# Editing a minibinder against a PqqD family protein

The binder covers a surface made mostly of strands on a PqqD family protein from Sphingomonadales. Nonpolar and aromatic side chains lie across these strands, with acidic loops and part of a helix alongside.

Target sequence: MKLEIESTVSHDDAVIFSDLDNNIVMMNVENGEYYDFDEIASYIWRKLDEPIIIKQLCADLCDAFTVDAATCQADTLEFLDDLLGRKLIVTH

The 87-residue minibinder meets this surface with its N-terminal loop and helices 1 and 3.

Starting design: MRVIRNDSRAWRLLRRANSFFARAVRAETDAERREAAERAEEALRERKREVESEGRARLKGRDGETLLVLGEALAEALERRILRLLR

The predicted pose of the binder on its target:
């Protein structure tokens, strides 16, 4: 399934994660994989604690990091599509 | 994002605990929710015994200690989520 900038997303309620220093770690119960997020991925994950429109998330990212807006949007959509396919986030 | 795999018995017990927690989150009745949460806590207690029984000698390698720290962090997060769910 493909997300669009108007989509609203948040964590899946059943996903277990922990904040080790500045990095998010989490477990995928479906396949037993651990994920270790880098700084930007961790920032994105924390923003999904409440439902958020992807357009707003991208704006927050551009404000927080010095990145090109178009590249930021494309990379964020790709990352969120990956999380959705792994069943780590949900759409509203 | 880095993907890591672990096949220890302690890890399998953590997966089982999380699977029961997921069932509790999605339960339709209070009775089902509480039963699944109890199964999750039982698996976490069993995991704790497994980690203690395997001892430090089995975890002395750098990778073993790293996986223990990650497993402990996730087990603690799961325990907090279970307690919140049952309130």
């Amino acid at each position: 399934m493909k997300l669009e900038i108007e989509s609203t997303v948040s964590h899946d309620d059943a996903v277990i994660f922990s904040d080790l220093d500045n990095n998010i770690v989490m477990m995928n119960v479906e396949n037993g994989e651990y994920y270790d997020f880098d700084e930007i991925a961790s920032y994105i994950w924390r923003k999904l604690d409440e439902p958020i429109i992807i357009k707003q998330l991208c704006a927050d990212l551009c404000d927080a990091f010095t990145v090109d807006a178009a590249t930021c949007q494309a990379d964020t959509l790709e990352f969120l599509d990956d999380l959705l396919g792994r069943k780590l986030i949900v759409t509203h | 994002m880095r993907v890591i795999r672990n096949d220890s018995r302690a890890w399998r017990l953590l997966r089982r605990a999380n699977s029961f927690f997921a069932r509790a989150v999605r339960a339709e009745t209070d009775a089902e929710r509480r039963e699944a949460a109890e199964r999750a806590e039982e698996a976490l207690r069993e995991r704790k015994r497994e980690v203690e029984s395997e001892g430090r000698a089995r975890l002395k390698g750098r990778d073993g200690e790293t996986l223990l720290v990650l497993g402990e962090a996730l087990a603690e997060a799961l325990e907090r989520r279970i307690l919140r769910l049952l309130r």

All structures and changes in binding here are computed, and none has been checked by experiment. Each trial edits the parent sequence, meaning the best design so far.

## Trial 1

Judge the V25R variant: does predicted binding to the target drop?

Result: Yes, it drops. Binder V25, in helix 1, only grazes target D13. Arginine might be expected to suit that acidic neighbour, but the variant cannot be placed reliably on the target, so no contacts can explain the loss. The parent sequence stands.

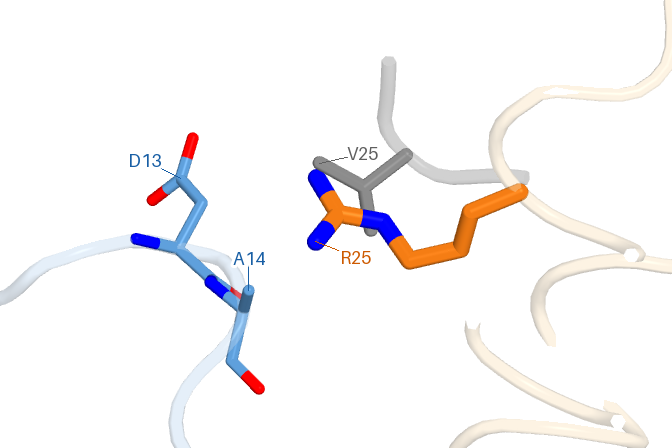
V25R near target D13 and A14, with the old side chain gray, the new one orange and target residues blue. These views use one predicted model apiece and draw its polar contacts as dashes; the text counts only contacts that most of the models share.

## Trial 2

Predict the outcome of N18G on complex formation with the target.

Result: Complex formation is predicted to be favoured. Binder N18, in helix 1, rests against target I16, M27 and V29, whereas glycine just brushes M27 and V29. Binder R15 gains contact with target V29 and N31 and a hydrogen bond to the E30 backbone, while binder R81 leaves target I16. Removing a polar amide from this nonpolar patch may let the helix settle more comfortably. N18G is carried forward.

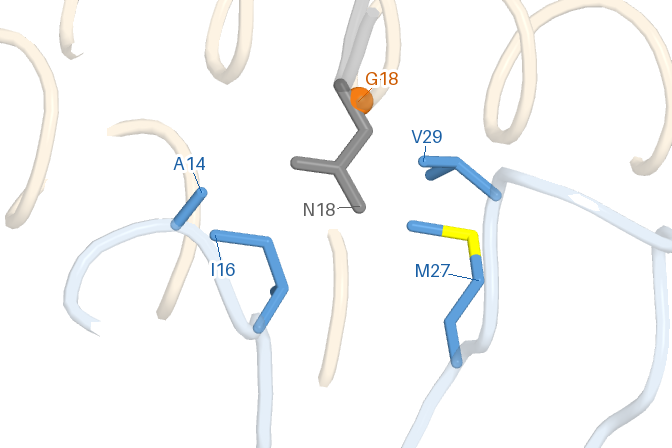
N18G with target A14, I16, M27 and V29.

## Trial 3

What is the likely effect of L14I?

Result: Likely a loss in binding. Both side chains reach target M27 from helix 1, so the contacts do not explain it. Isoleucine branches closer to the backbone and may fit the helix less well. L14 stays.

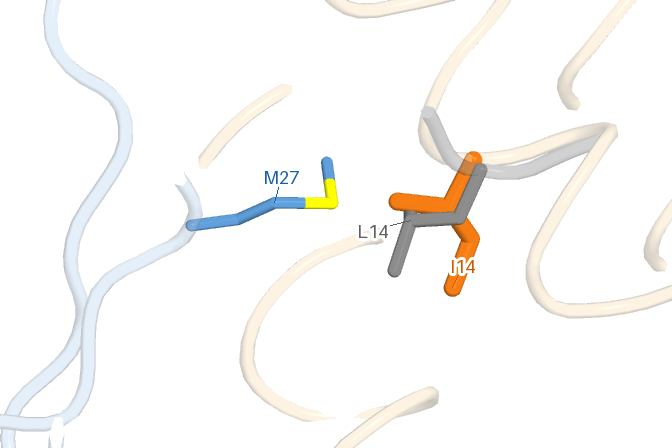
L14I beside target M27.

## Trial 4

Would S19E be a gain or a loss for binding to the target?

Result: Neither one, by prediction. Serine and glutamate both skim target V29 from helix 1, and the added charge finds no partner on the target. The edit is not kept.

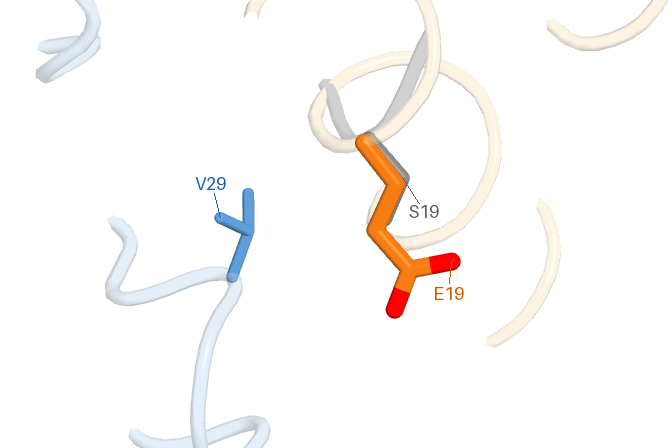
S19E beside target V29.

## Trial 5

State how S19G alters the interaction between the binder and the target.

Result: It leaves the modelled interaction essentially unaltered. Glycine has the same marginal contact with target V29. With serine, glutamate and glycine faring alike, this side chain seems to contribute little. S19 remains.

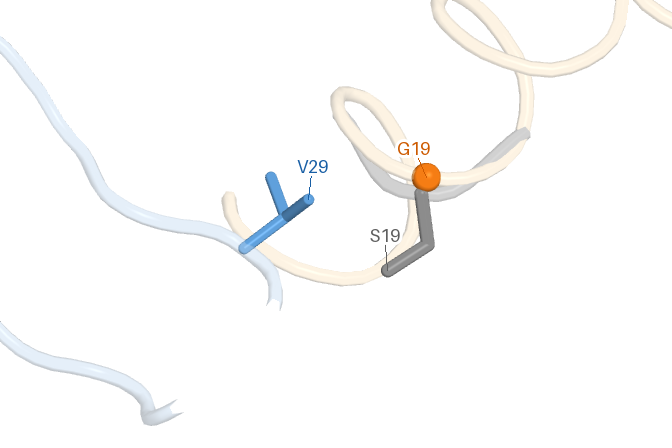
S19G beside target V29.

## Trial 6

How does the A73I variant stack up against the parent sequence on binding?

Result: Roughly level in the prediction. Binder A73, in helix 3, lightly touches target S18. Isoleucine leans on target L20, but binder V69 loses its own contact with L20, so one nonpolar contact may simply replace another. A73 is retained.

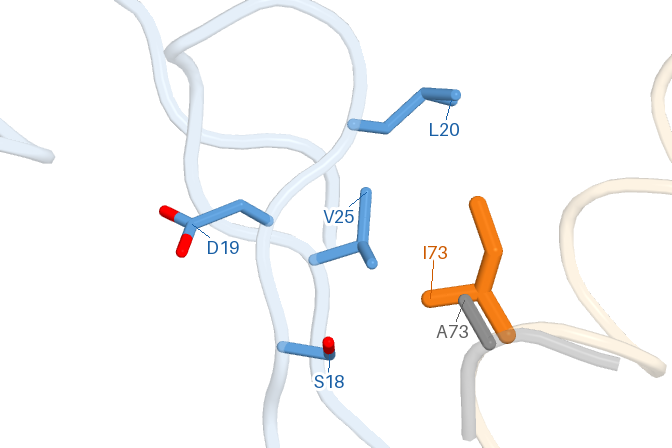
A73I with target S18, D19, L20 and V25.

## Trial 7

Judge the R81K variant: does computed binding drop?

Result: No, it holds steady. Binder R81, in helix 3, hydrogen-bonds to the backbone of target D13 and V15. Lysine keeps the V15 bond and lies against target I16, suggesting that another long, positive hydrogen-bond donor can serve. The parent sequence keeps R81.

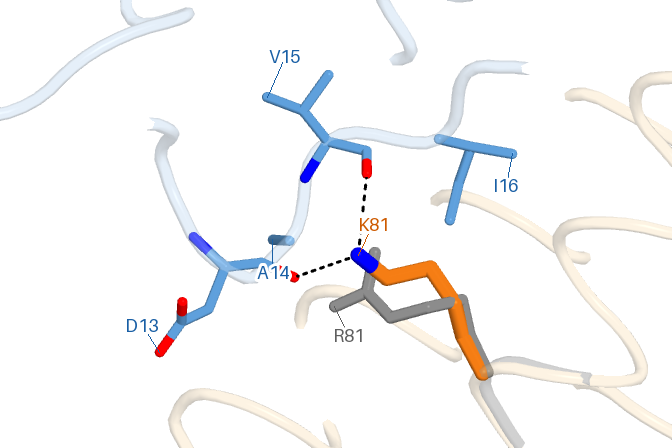
R81K with target D13, A14, V15 and I16.

## Trial 8

Predict the outcome of L70E on complex formation.

Result: It is predicted to leave complex formation about the same. Binder L70, in helix 3, sits against target L20, V25 and Y34. Glutamate gives up that packing and lies near the like charge of target D36. Binder W11 and R15 also lose contact with target M27 and V29, respectively. These changes look unfavourable and do not explain the tolerance. L70 stays.

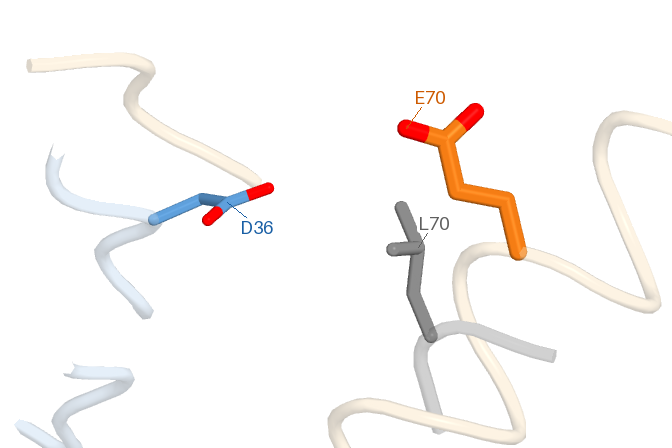
L70E near target D36, with the old binder laid onto the new pose.

## Trial 9

What is the likely effect of R15Y?

Result: Likely no real change in binding. Binder R15, in helix 1, contacts target V29, N31 and G32 and hydrogen-bonds to the V29 and E30 backbone. Tyrosine keeps the packing without those bonds. Among other shifts, binder I4 gains target D36 and binder A22 gains target V29, while binder W11 loses target M27. Gains and losses may cancel, and the edit is set aside.

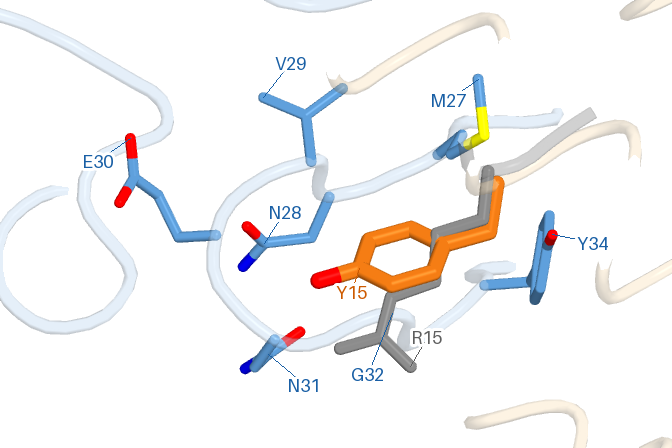
R15Y with target M27, N28, V29, E30, N31, G32 and Y34.

## Trial 10

Would A22N be a gain or a loss for binding?

Result: A predicted loss. Binder A22, in helix 1, grazes target A14. Asparagine makes only faint contact with target A14 and V29, and binder V25 loses its packing against target D13. A larger, polar group may sit poorly beside these nonpolar residues without a hydrogen bond to compensate. A22 is kept.

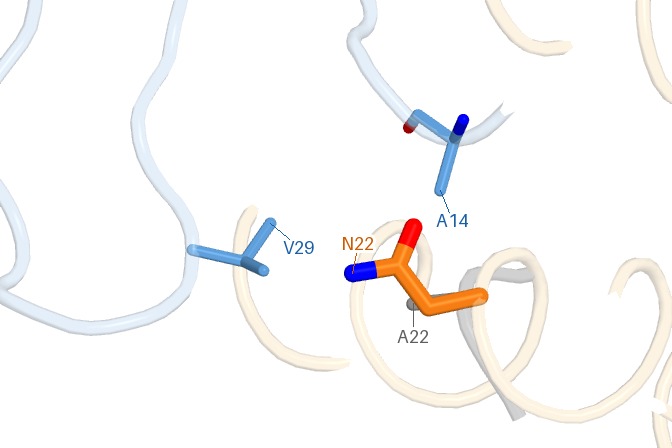
A22N with target A14 and V29.

## Trial 11

State how A77N alters the interaction with the target.

Result: The computed interaction is diminished. Binder A77, in helix 3, skims target I16, F17 and S18. Asparagine presses against F17 and hydrogen-bonds to its backbone, so the contacts alone would not suggest a loss. Perhaps fitting the amide in and stripping away its water costs more than the bond returns. A77 remains.

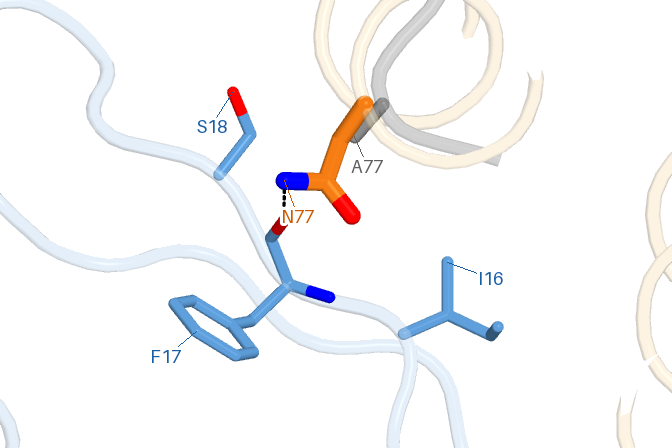
A77N with target I16, F17 and S18.

## Trial 12

How does R81I stack up against the parent sequence on predicted binding?

Result: Behind it. Arginine's hydrogen bonds to the backbone of target D13 and V15 disappear, and isoleucine makes no lasting contact with the target. Since lysine is tolerated, the loss probably reflects the missing reach and charged, hydrogen-bonding tip. R81 stays.

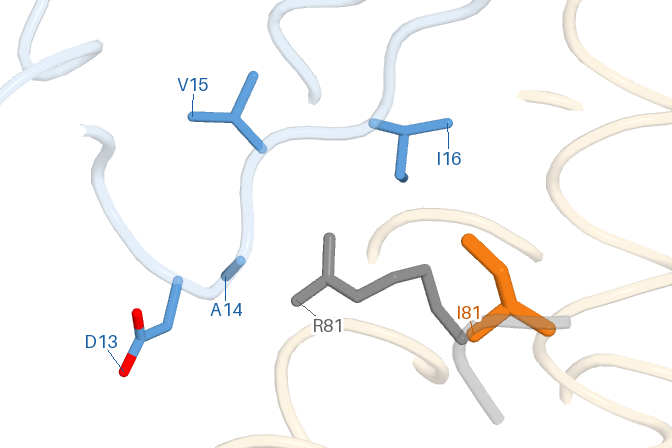
R81I with target D13, A14, V15 and I16.

## Trial 13

Judge the R2K variant: does modelled binding drop?

Result: No, it holds steady. Binder R2, in the N-terminal loop, forms a backbone-to-backbone hydrogen bond and a salt bridge with target D36. Lysine keeps only the backbone bond, which suggests that the salt bridge adds little. The parent sequence is unchanged.

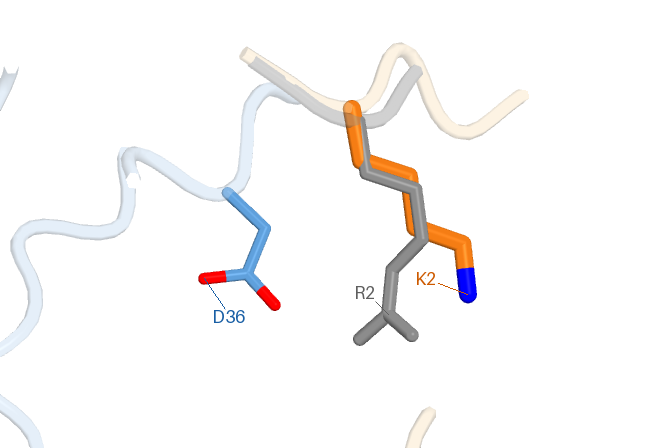
R2K beside target D36.

## Trial 14

Predict the outcome of V25R on complex formation, with N18G in the parent sequence.

Result: Complex formation is predicted to be favoured. Binder V25 rests against target D13, while arginine contacts both D13 and A14 and forms salt bridges with target D13 and E30. Elsewhere, binder M1 gains target L83 and binder I4 gains target Y35 and D36, though binder V3, W11 and R15 lose some contact.

The positive charge plausibly suits these acidic loops. The same edit is a predicted loss in trial 1, and the two parent sequences differ only by N18G, so glycine may let helix 1 sit where arginine can reach its partners. V25R is carried forward.

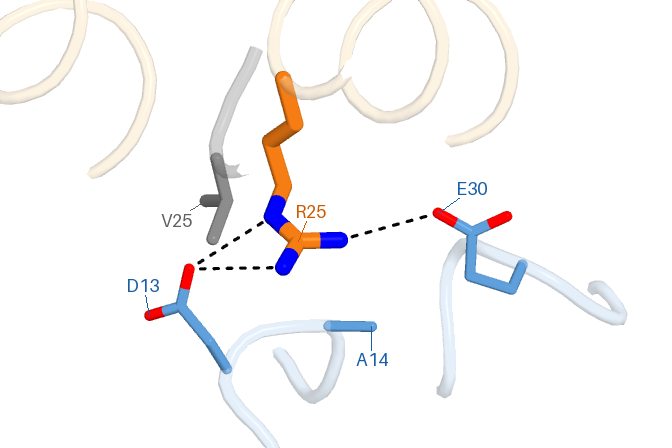
V25R with target D13, A14 and E30.

## Trial 15

What is the likely effect of S8D?

Result: Likely a gain in binding. Neither residue at this loop position stays in touch with the target, so the contacts offer no explanation. Aspartate might stabilize the start of helix 1, where a negative charge is often favourable. S8D joins the parent sequence.

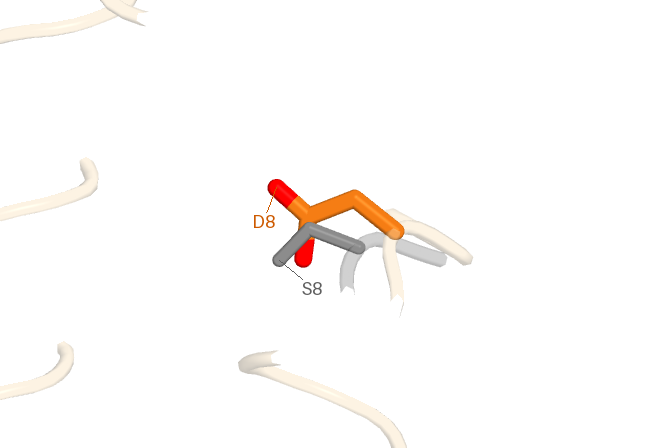
S8D, with no target residue close enough to be drawn.

## Trial 16

Would R81L be a gain or a loss for binding to the target?

Result: A large predicted loss. In this parent sequence, binder R81 hydrogen-bonds to the backbone of target D13 and V15, forms a salt bridge with D13 and lies against I16. Leucine keeps only the I16 contact. Binder R25 also loses its salt bridge to target D13 and its contact with A14, though it gains a bond to the D13 backbone, and binder V69 picks up target L20. As with isoleucine, a nonpolar side chain seems unable to replace the polar contacts. R81 is retained.

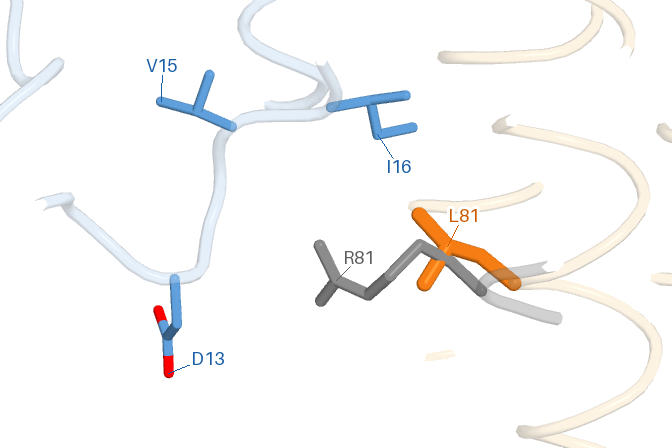
R81L with target D13, V15 and I16.

## What this target wants from a binder

The best design carries S8D/N18G/V25R and is predicted to bind far better than the starting design.

Final sequence: MRVIRNDDRAWRLLRRAGSFFARARRAETDAERREAAERAEEALRERKREVESEGRARLKGRDGETLLVLGEALAEALERRILRLLR

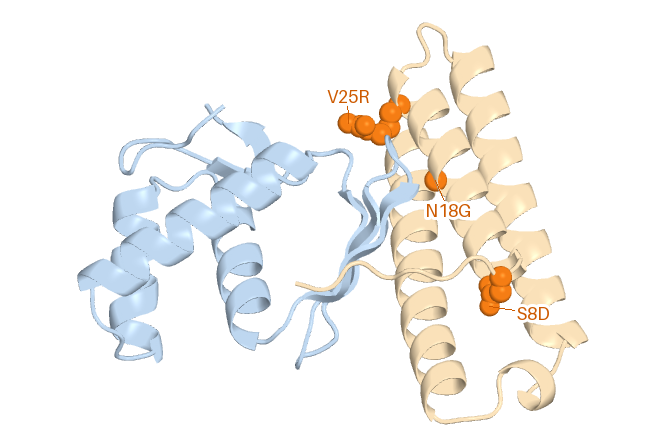
The whole final complex, with the target pale blue, the binder pale orange and the side chains that differ from the start as orange spheres.

In the modelled complex, the binder's N-terminal loop runs along a target strand, with binder R2 and I4 bonding backbone to backbone with target D36 and Y34. Binder M1, W11, L14, F21, L74 and L78 cover a largely nonpolar surface that includes target I16, V25, M27, V29, Y34 and Y35. Of these packing residues only L14 is tested, and leucine is preferred to isoleucine.

The predictions favour long, positive side chains facing the loop around target D13: arginine or lysine at binder position 81, and arginine at 25 when glycine occupies 18. They also favour small residues at binder positions 18, 22 and 77, and aspartate at 8, away from the interface. Binder positions 2, 15, 19, 70 and 73 tolerate the edits tried without benefit. The predictions argue against nonpolar replacements for binder R81, and against asparagine at 18, 22 or 77, where the helices pass close to the target's nonpolar side chains.